Interviewer: How does a nanobody hold a site that mixes acidic loops with greasy patches on strands and helices? The target is an IDEAL domain-containing protein from Clostridiaceae.

Target: MARKIIKDTKYCQIFSQGKMLDEEYTYCIERIFVKAKDREEIRFSLYKDTVMTPQRYIPRSLDVTEEELIELIKQAIENSVFSKEFIKNLNELLNQKQSKN

Starting nanobody: QVQLVESGGGLVQTGDSLRLSCAASGRTRSANAMGWFRQAPGKERELVAAINVVNEKTYYADFAKGRFTISRDNAKNMLYLRMSSLKPEDTAVYYCAAAKGSYLITKPEGYKYWGQGTQVTVSS

Predicted starting complex, target first:
């Protein structure tokens, strides 16, 4: 099956999105292909509904590889960036995924 | 802040159908999960049905599967619960609830905003 491209820009192709709505803003975590780097990255991005443009991309995003992201998460855990409640909730989310596999 | 107001409860007979409505107001576009919960006297509040606002995936308690349907009207900020084949054990106060996130979508503790509830009583 060919993977669907949600959006294709001069800089990247977007393949999938996790979204959270907050009024006129949409917070996203996205899987992208970065054309200049010839690789996939994870994008943390923000979109805004404006009068002229629905879901306008708000520059700038954070784009990292999955290897970079897992290292950031490790550092955040080790340096107590995340609360205990956040860690508990994250662990529960991961367990739900494993249980359905 | 999200305000939720349930309506449509009442007294019905076994086998009847009933549609509950929930009007949402305030910061409704900040709710990424909405759901219906119920509480019978002497029991804990329990999931009936929930919906992820972004992807429209639905979640049902086992007792609700095949009998109840959750739906939304986004333009009107309404959440619905259509209940069919009602039984006396469905008698409870039904609550509309909303949460900013969906990570605890089937659990009451994941929801910060609650309506006052609407009574549903199913007679024999």
């Amino acid at each position: 099956m060919a993977r669907k491209i949600i959006k294709d820009t001069k800089y990247c192709q977007i393949f999938s999105q996790g979204k959270m709505l907050d009024e006129e803003y949409t917070y996203c975590i996205e899987r992208i292909f970065v054309k200049a780097k010839d690789r996939e990255e994870i994008r943390f991005s923000l979109y805004k509904d404006t009068v002229m443009t629905p879901q306008r991309y708000i520059p700038r995003s954070l784009d990292v590889t999955e290897e970079e992201l897992i290292e950031l998460i490790k550092q955040a855990i080790e340096n107590s960036v995340f609360s205990k409640e956040f860690i508990k909730n994250l662990n529960e989310l991961l367990n739900q995924k494993q249980s359905k596999n | 802040q999200v305000q939720l107001v349930e309506s449509g409860g009442g007294l019905v007979q076994t086998g009847d159908s009933l549609r509950l409505s929930c009007a949402a107001s305030g910061r409704t576009r900040s709710a990424n999960a909405m759901g219906w919960f119920r509480q019978a006297p002497g029991k804990e509040r329990e999931l009936v049905a929930a919906i992820n606002v972004v992807n429209e995936k639905t979640y049902y308690a086992d007792f609700a599967k095949g009998r109840f349907t959750i739906s939304r009207d986004n333009a009107k900020n309404m959440l619905y619960l259509r209940m069919s084949s009602l039984k006396p054990e469905d008698t409870a106060v039904y609550y509309c609830a909303a949460a900013k996130g969906s990570y605890l979508i089937t659990k009451p503790e994941g929801y910060k905003y609650w309506g006052q509830g609407t009574q549903v009583t199913v007679s024999s």

Designer: It has to reconcile charge, hydrogen bonding and shape. All structures and outcomes here are computational judgments of a modelled interface, not measurements. Numbering is sequential along each chain, and substitutions are always in the binder.

Interviewer: What does R29->H do?

Designer: R29, in CDR1, hydrogen-bonds to target E23 and forms a salt bridge with target D49. The variant ranks lower. Histidine keeps the backbone's bonds to E23 but loses the side-chain bond and the bridge, and may be too short or too weakly charged for this acidic patch.

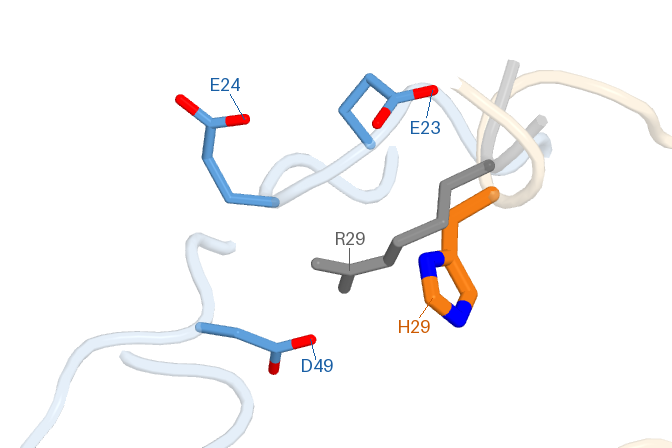
R29->H near target E23, E24 and D49, with the old side chain gray, the new orange and target residues blue. Only one of the repeated predictions is pictured each time, with dashes for its possible hydrogen bonds; the text goes by what most predictions agree on, which may be fewer bonds.

Interviewer: And R27->F?

Designer: R27 pairs with target D22 and rests against E23. The predicted effect is strongly negative. Phenylalanine finds no lasting contact, and binder R29 and S30 lose hydrogen bonds, suggesting that the disturbance spreads along CDR1.

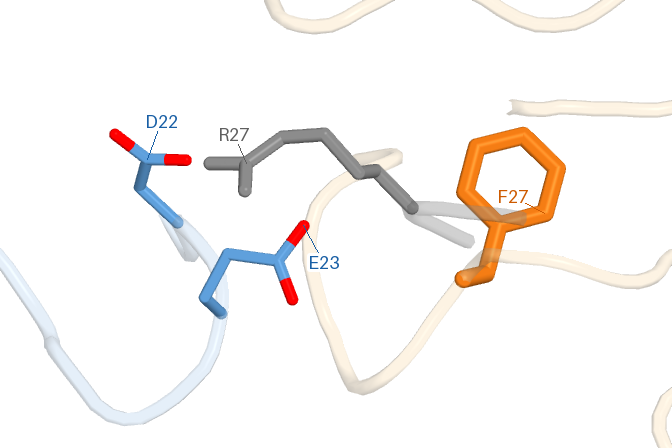
R27->F beside target D22 and E23.

Interviewer: What about S30->Y + K100->N + Y103->R?

Designer: S30 hydrogen-bonds to target D22 and E23. In CDR3, K100 lies against target M20, and Y103 against target N89 and L93. This ranks far lower, with no reliable pose to reveal which substitution is responsible.

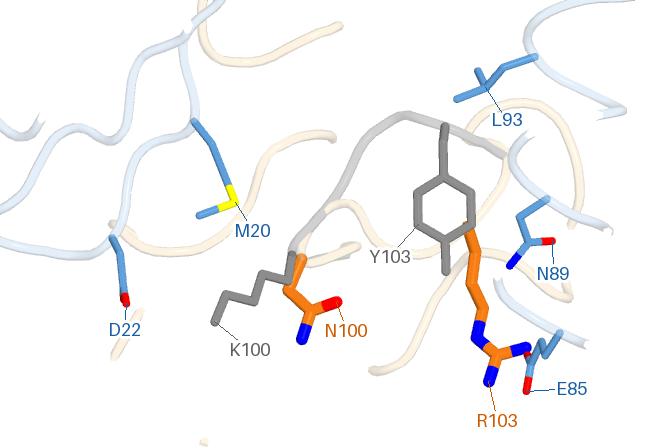
Y103->R and K100->N laid onto the earlier pose, with target M20, D22, E85, N89 and L93.

Interviewer: R27->W + T28->N + V54->A?

Designer: R27 bridges to target D22, T28 grazes target E23, and V54 in CDR2 sits against target K19 and L21. Binding is predicted to be much weaker. The placement is uncertain, though lost charge and reduced packing could both contribute.

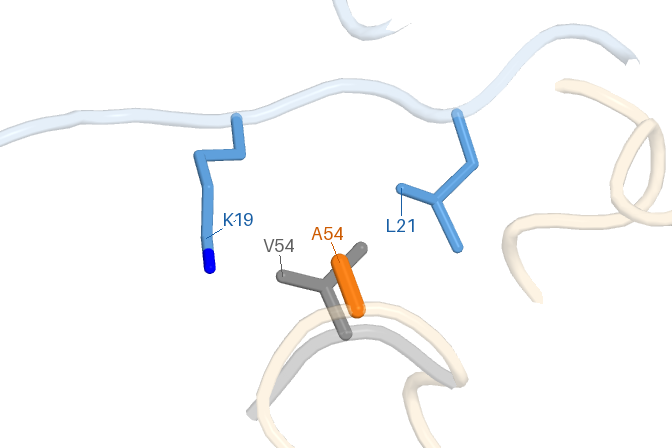
V54->A beside target K19 and L21.

Interviewer: T28->A + S30->P + Y103->L?

Designer: T28 and S30 meet the target's acidic loop, and Y103 its helix. The design ranks far lower and has no dependable pose. Proline lacks serine's hydroxyl and backbone NH, a possible cause that this trial cannot isolate.

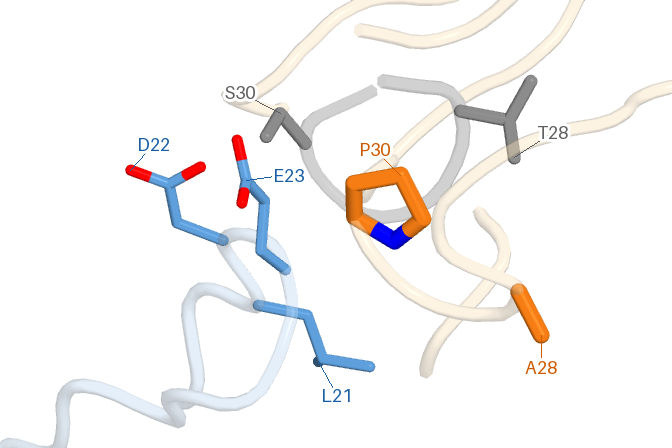
S30->P and T28->A near target L21, D22 and E23.

Interviewer: How does K100->R fare?

Designer: K100 leans on target M20. The predicted effect is positive, and this becomes the running best. Arginine forms a salt bridge with target D22, probably because its longer, forked side chain reaches the carboxylate more easily.

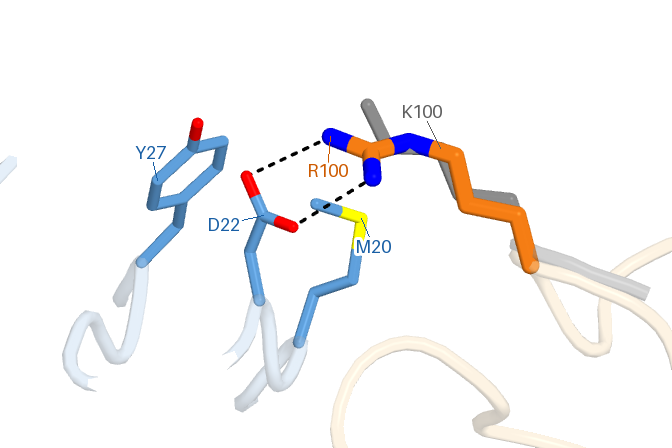
K100->R with target M20, D22 and Y27.

Interviewer: G101->F + L104->F + G110->K?

Designer: Neither CDR3 glycine has a stable contact, and L104 only brushes target N89 and E92. This ranks higher, so all three carry forward. F101 meets target M20, while F104 lies across target N89, E92, L93 and Q96. K110 makes no lasting contact, and binder Y103 eases off target N89. Broader aromatic packing may explain the gain, but the credit belongs to the set.

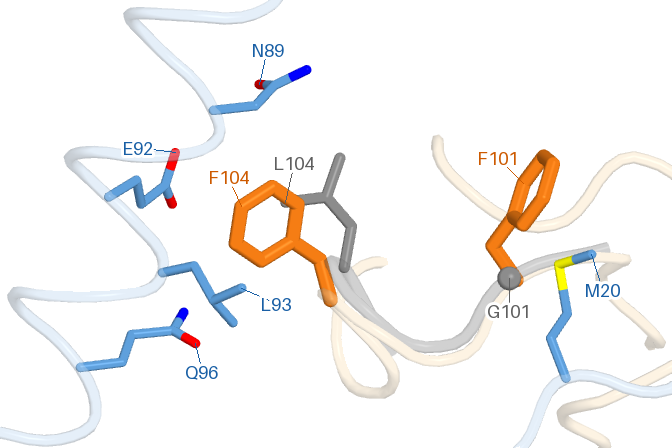
L104->F and G101->F with target M20, N89, E92, L93 and Q96.

Interviewer: N32->G + V53->L + F104->T?

Designer: N32, in CDR1, nestles against target M20 and L21 and hydrogen-bonds to the L21 backbone. V53 skims that leucine, and F104 covers the target helix. The variant ranks far lower. None of the replacements holds a contact, although binder Y103 regains target N89. Loosening both strand and helix is the likely cost.

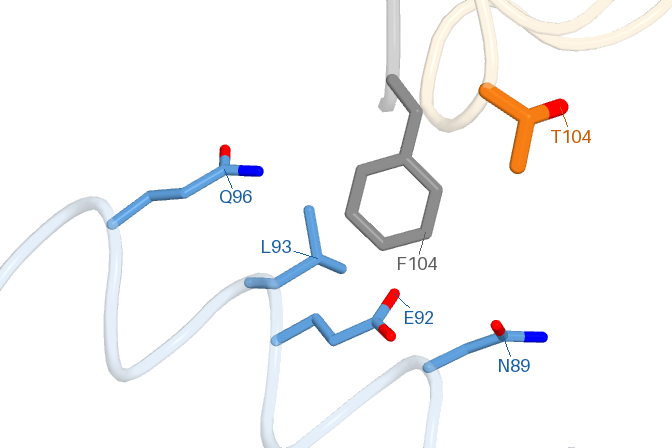
F104->T facing target N89, E92, L93 and Q96.

Interviewer: R29->Y + Y103->K + F104->R?

Designer: R29 holds target E23 and D49, while Y103 lightly touches the helix that F104 covers. The predicted effect is strongly negative. No trustworthy pose emerges, so contacts cannot explain it.

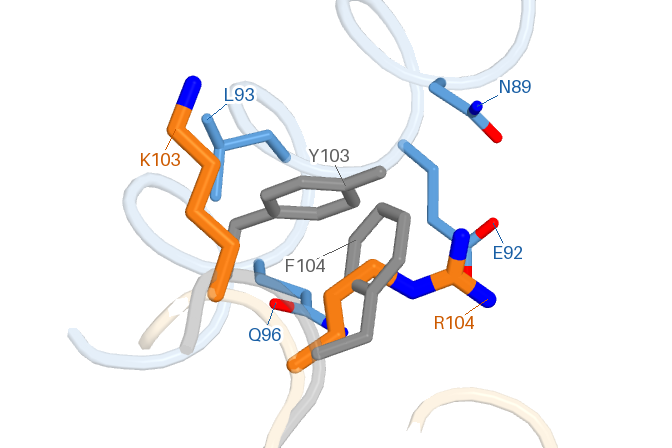
F104->R and Y103->K laid onto the earlier pose, with target N89, E92, L93 and Q96.

Interviewer: What happens with E56->D?

Designer: E56, in CDR2, has no regular target partner. The ranking is about level, and the running best stays. D56 has no partner either. Binder R27 loses its bridge to target D22, so that bridge alone probably doesn't explain the R27->F result.

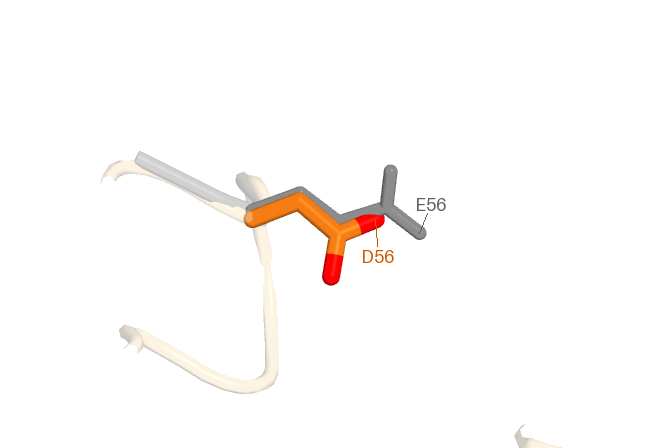
E56->D, with no target residue close enough to draw.

Interviewer: And R29->K?

Designer: R29 engages target E23 and D49. Predicted binding is essentially unchanged, and arginine stays. Lysine keeps the backbone's bonds but, like histidine, loses the D49 bridge. A long, positive side chain may therefore matter more than that particular pairing.

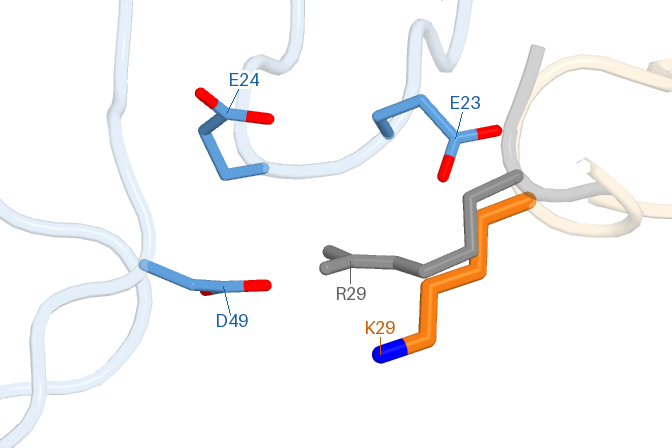
R29->K near target E23, E24 and D49.

Interviewer: F101->A?

Designer: F101 rests on target M20. The variant ranks about the same, and F101 is retained. Alanine gives up the contact, but binder R100 settles against M20, perhaps compensating.

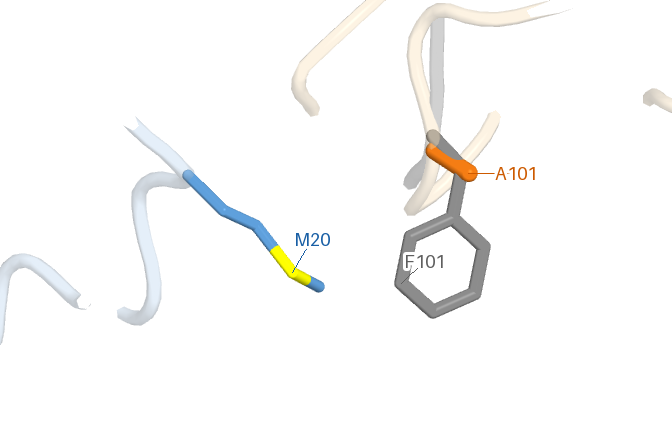
F101->A beside target M20.

Interviewer: R29->K + N32->S + R100->Y?

Designer: R29 contacts target E23 and D49, N32 the target strand, and R100 target D22. This is predicted to bind much more weakly, with no clear pose. Since R29->K alone is tolerated, suspicion falls on the other substitutions or the combination.

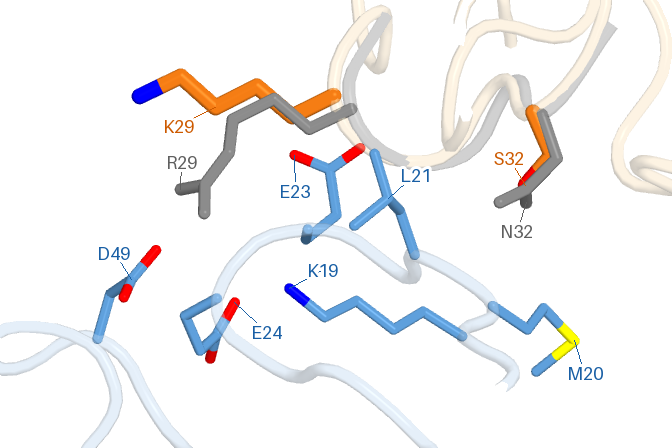
R29->K and N32->S laid onto the earlier pose, with target K19, M20, L21, E23, E24 and D49.

Interviewer: S30->T + V54->K + F104->H?

Designer: S30 bonds to target D22 and E23, V54 touches target K19 and L21, and F104 covers the helix. It ranks far lower. The pose shifts: T30 bonds to the target E23 backbone and H104 to target E92, but K54 finds no partner, possibly repelled by target K19. Binder R27 and R29 also lose bonds to the acidic loop, which the new ones apparently cannot replace.

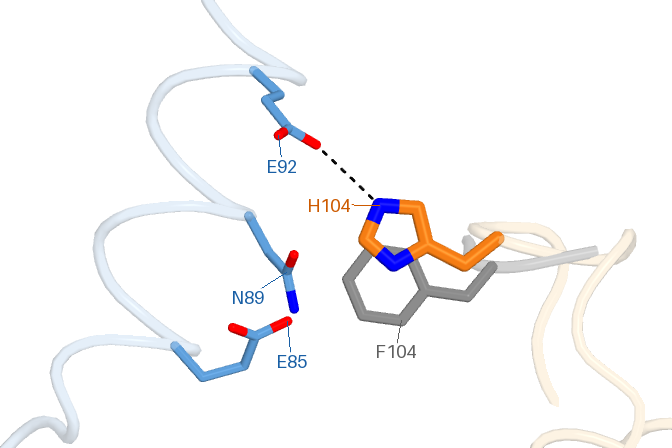
F104->H with target E85, N89 and E92, the old binder laid onto the new pose.

Interviewer: M34->F + N52->D + E56->D?

Designer: M34 in CDR1 and the two CDR2 residues have no persistent target contacts. The design ranks higher and becomes the running best. The replacements have none either, so contacts don't explain the gain. An effect on loop shape is conceivable, and E56->D alone was neutral.

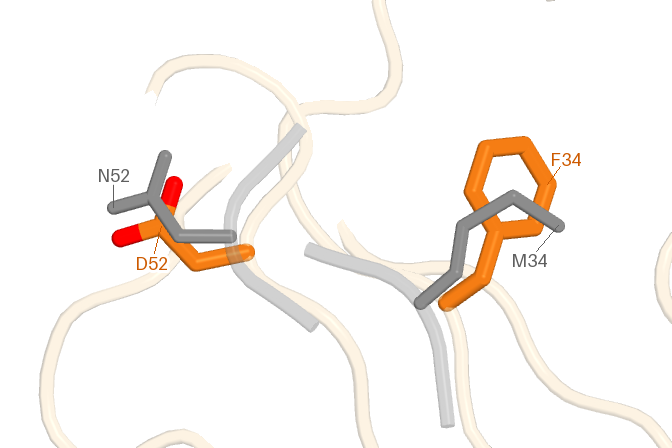
M34->F and N52->D, with no target residue close enough to draw.

Interviewer: R29->Y + N32->I + K110->Y?

Designer: R29 holds target E23 and D49, N32 bonds to target L21, and K110 now grazes target N89. The predicted effect is strongly negative, and the pose is unresolved. Removing positive charges and asparagine's amide may both hurt.

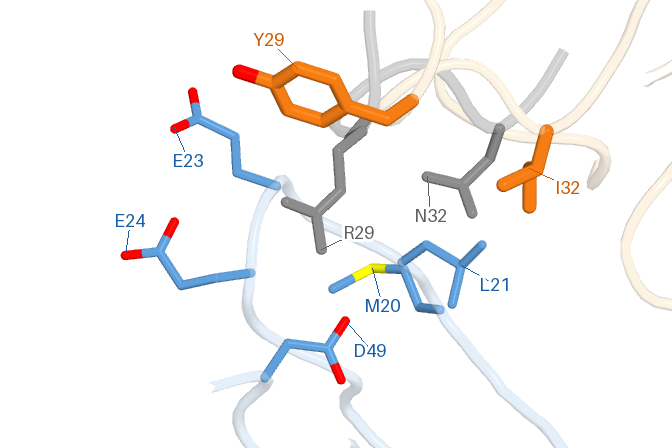
R29->Y and N32->I near target M20, L21, E23, E24 and D49.

Interviewer: R27->Y + S30->R + F104->Y?

Designer: R27 and S30 both engage target D22 and E23, while F104 lies on target N89, E92 and L93. This ranks far lower. Binder Y27 still touches E23, R30 bridges to D22, and Y104 hydrogen-bonds to N89 and E92, but binder R29 loses a backbone bond to E23. The new polar contacts seem a poor exchange for the original CDR1 network.

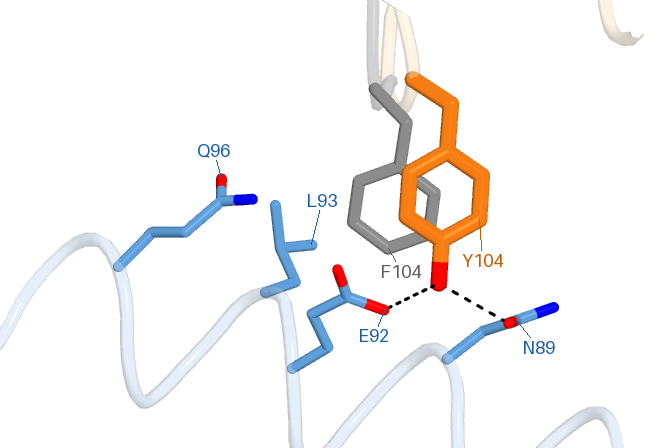
F104->Y facing target N89, E92, L93 and Q96.

Interviewer: Which design is best overall?

Designer: The one carrying K100->R + G101->F + L104->F + G110->K + M34->F + N52->D + E56->D. It is predicted to bind far more tightly than the start, with a confidently modelled interface that also pairs binder K107 with target E92.

Final sequence: QVQLVESGGGLVQTGDSLRLSCAASGRTRSANAFGWFRQAPGKERELVAAIDVVNDKTYYADFAKGRFTISRDNAKNMLYLRMSSLKPEDTAVYYCAAARFSYFITKPEKYKYWGQGTQVTVSS

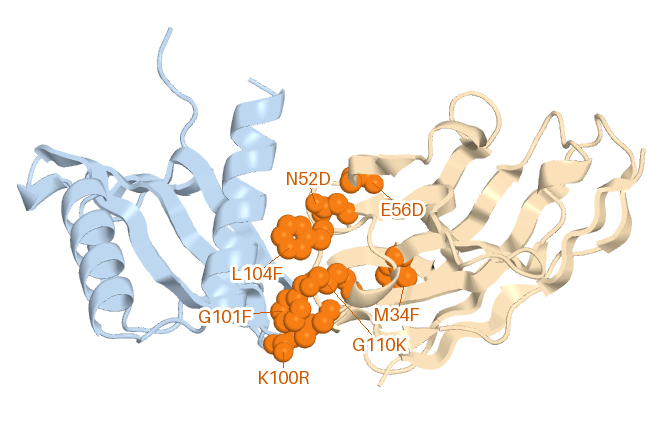
The final complex, with the target pale blue, the binder pale orange and side chains that differ from the start as orange spheres.

Interviewer: What does this target want from a binder?

Designer: At the target's acidic loops, the predictions favor arginine at binder positions 27 and 100, and arginine or lysine at 29. They also appear to favor a small hydrogen-bonding S30, the amide of N32 and compact nonpolar V54 against the strand, and F104 across the helix, although those preferences rest on combined substitutions. The ring at binder 101 is dispensable. The predictions argue against phenylalanine at 27, histidine at 29, and combinations that disturb CDR1's hydrogen bonds while making position 104 polar or charged.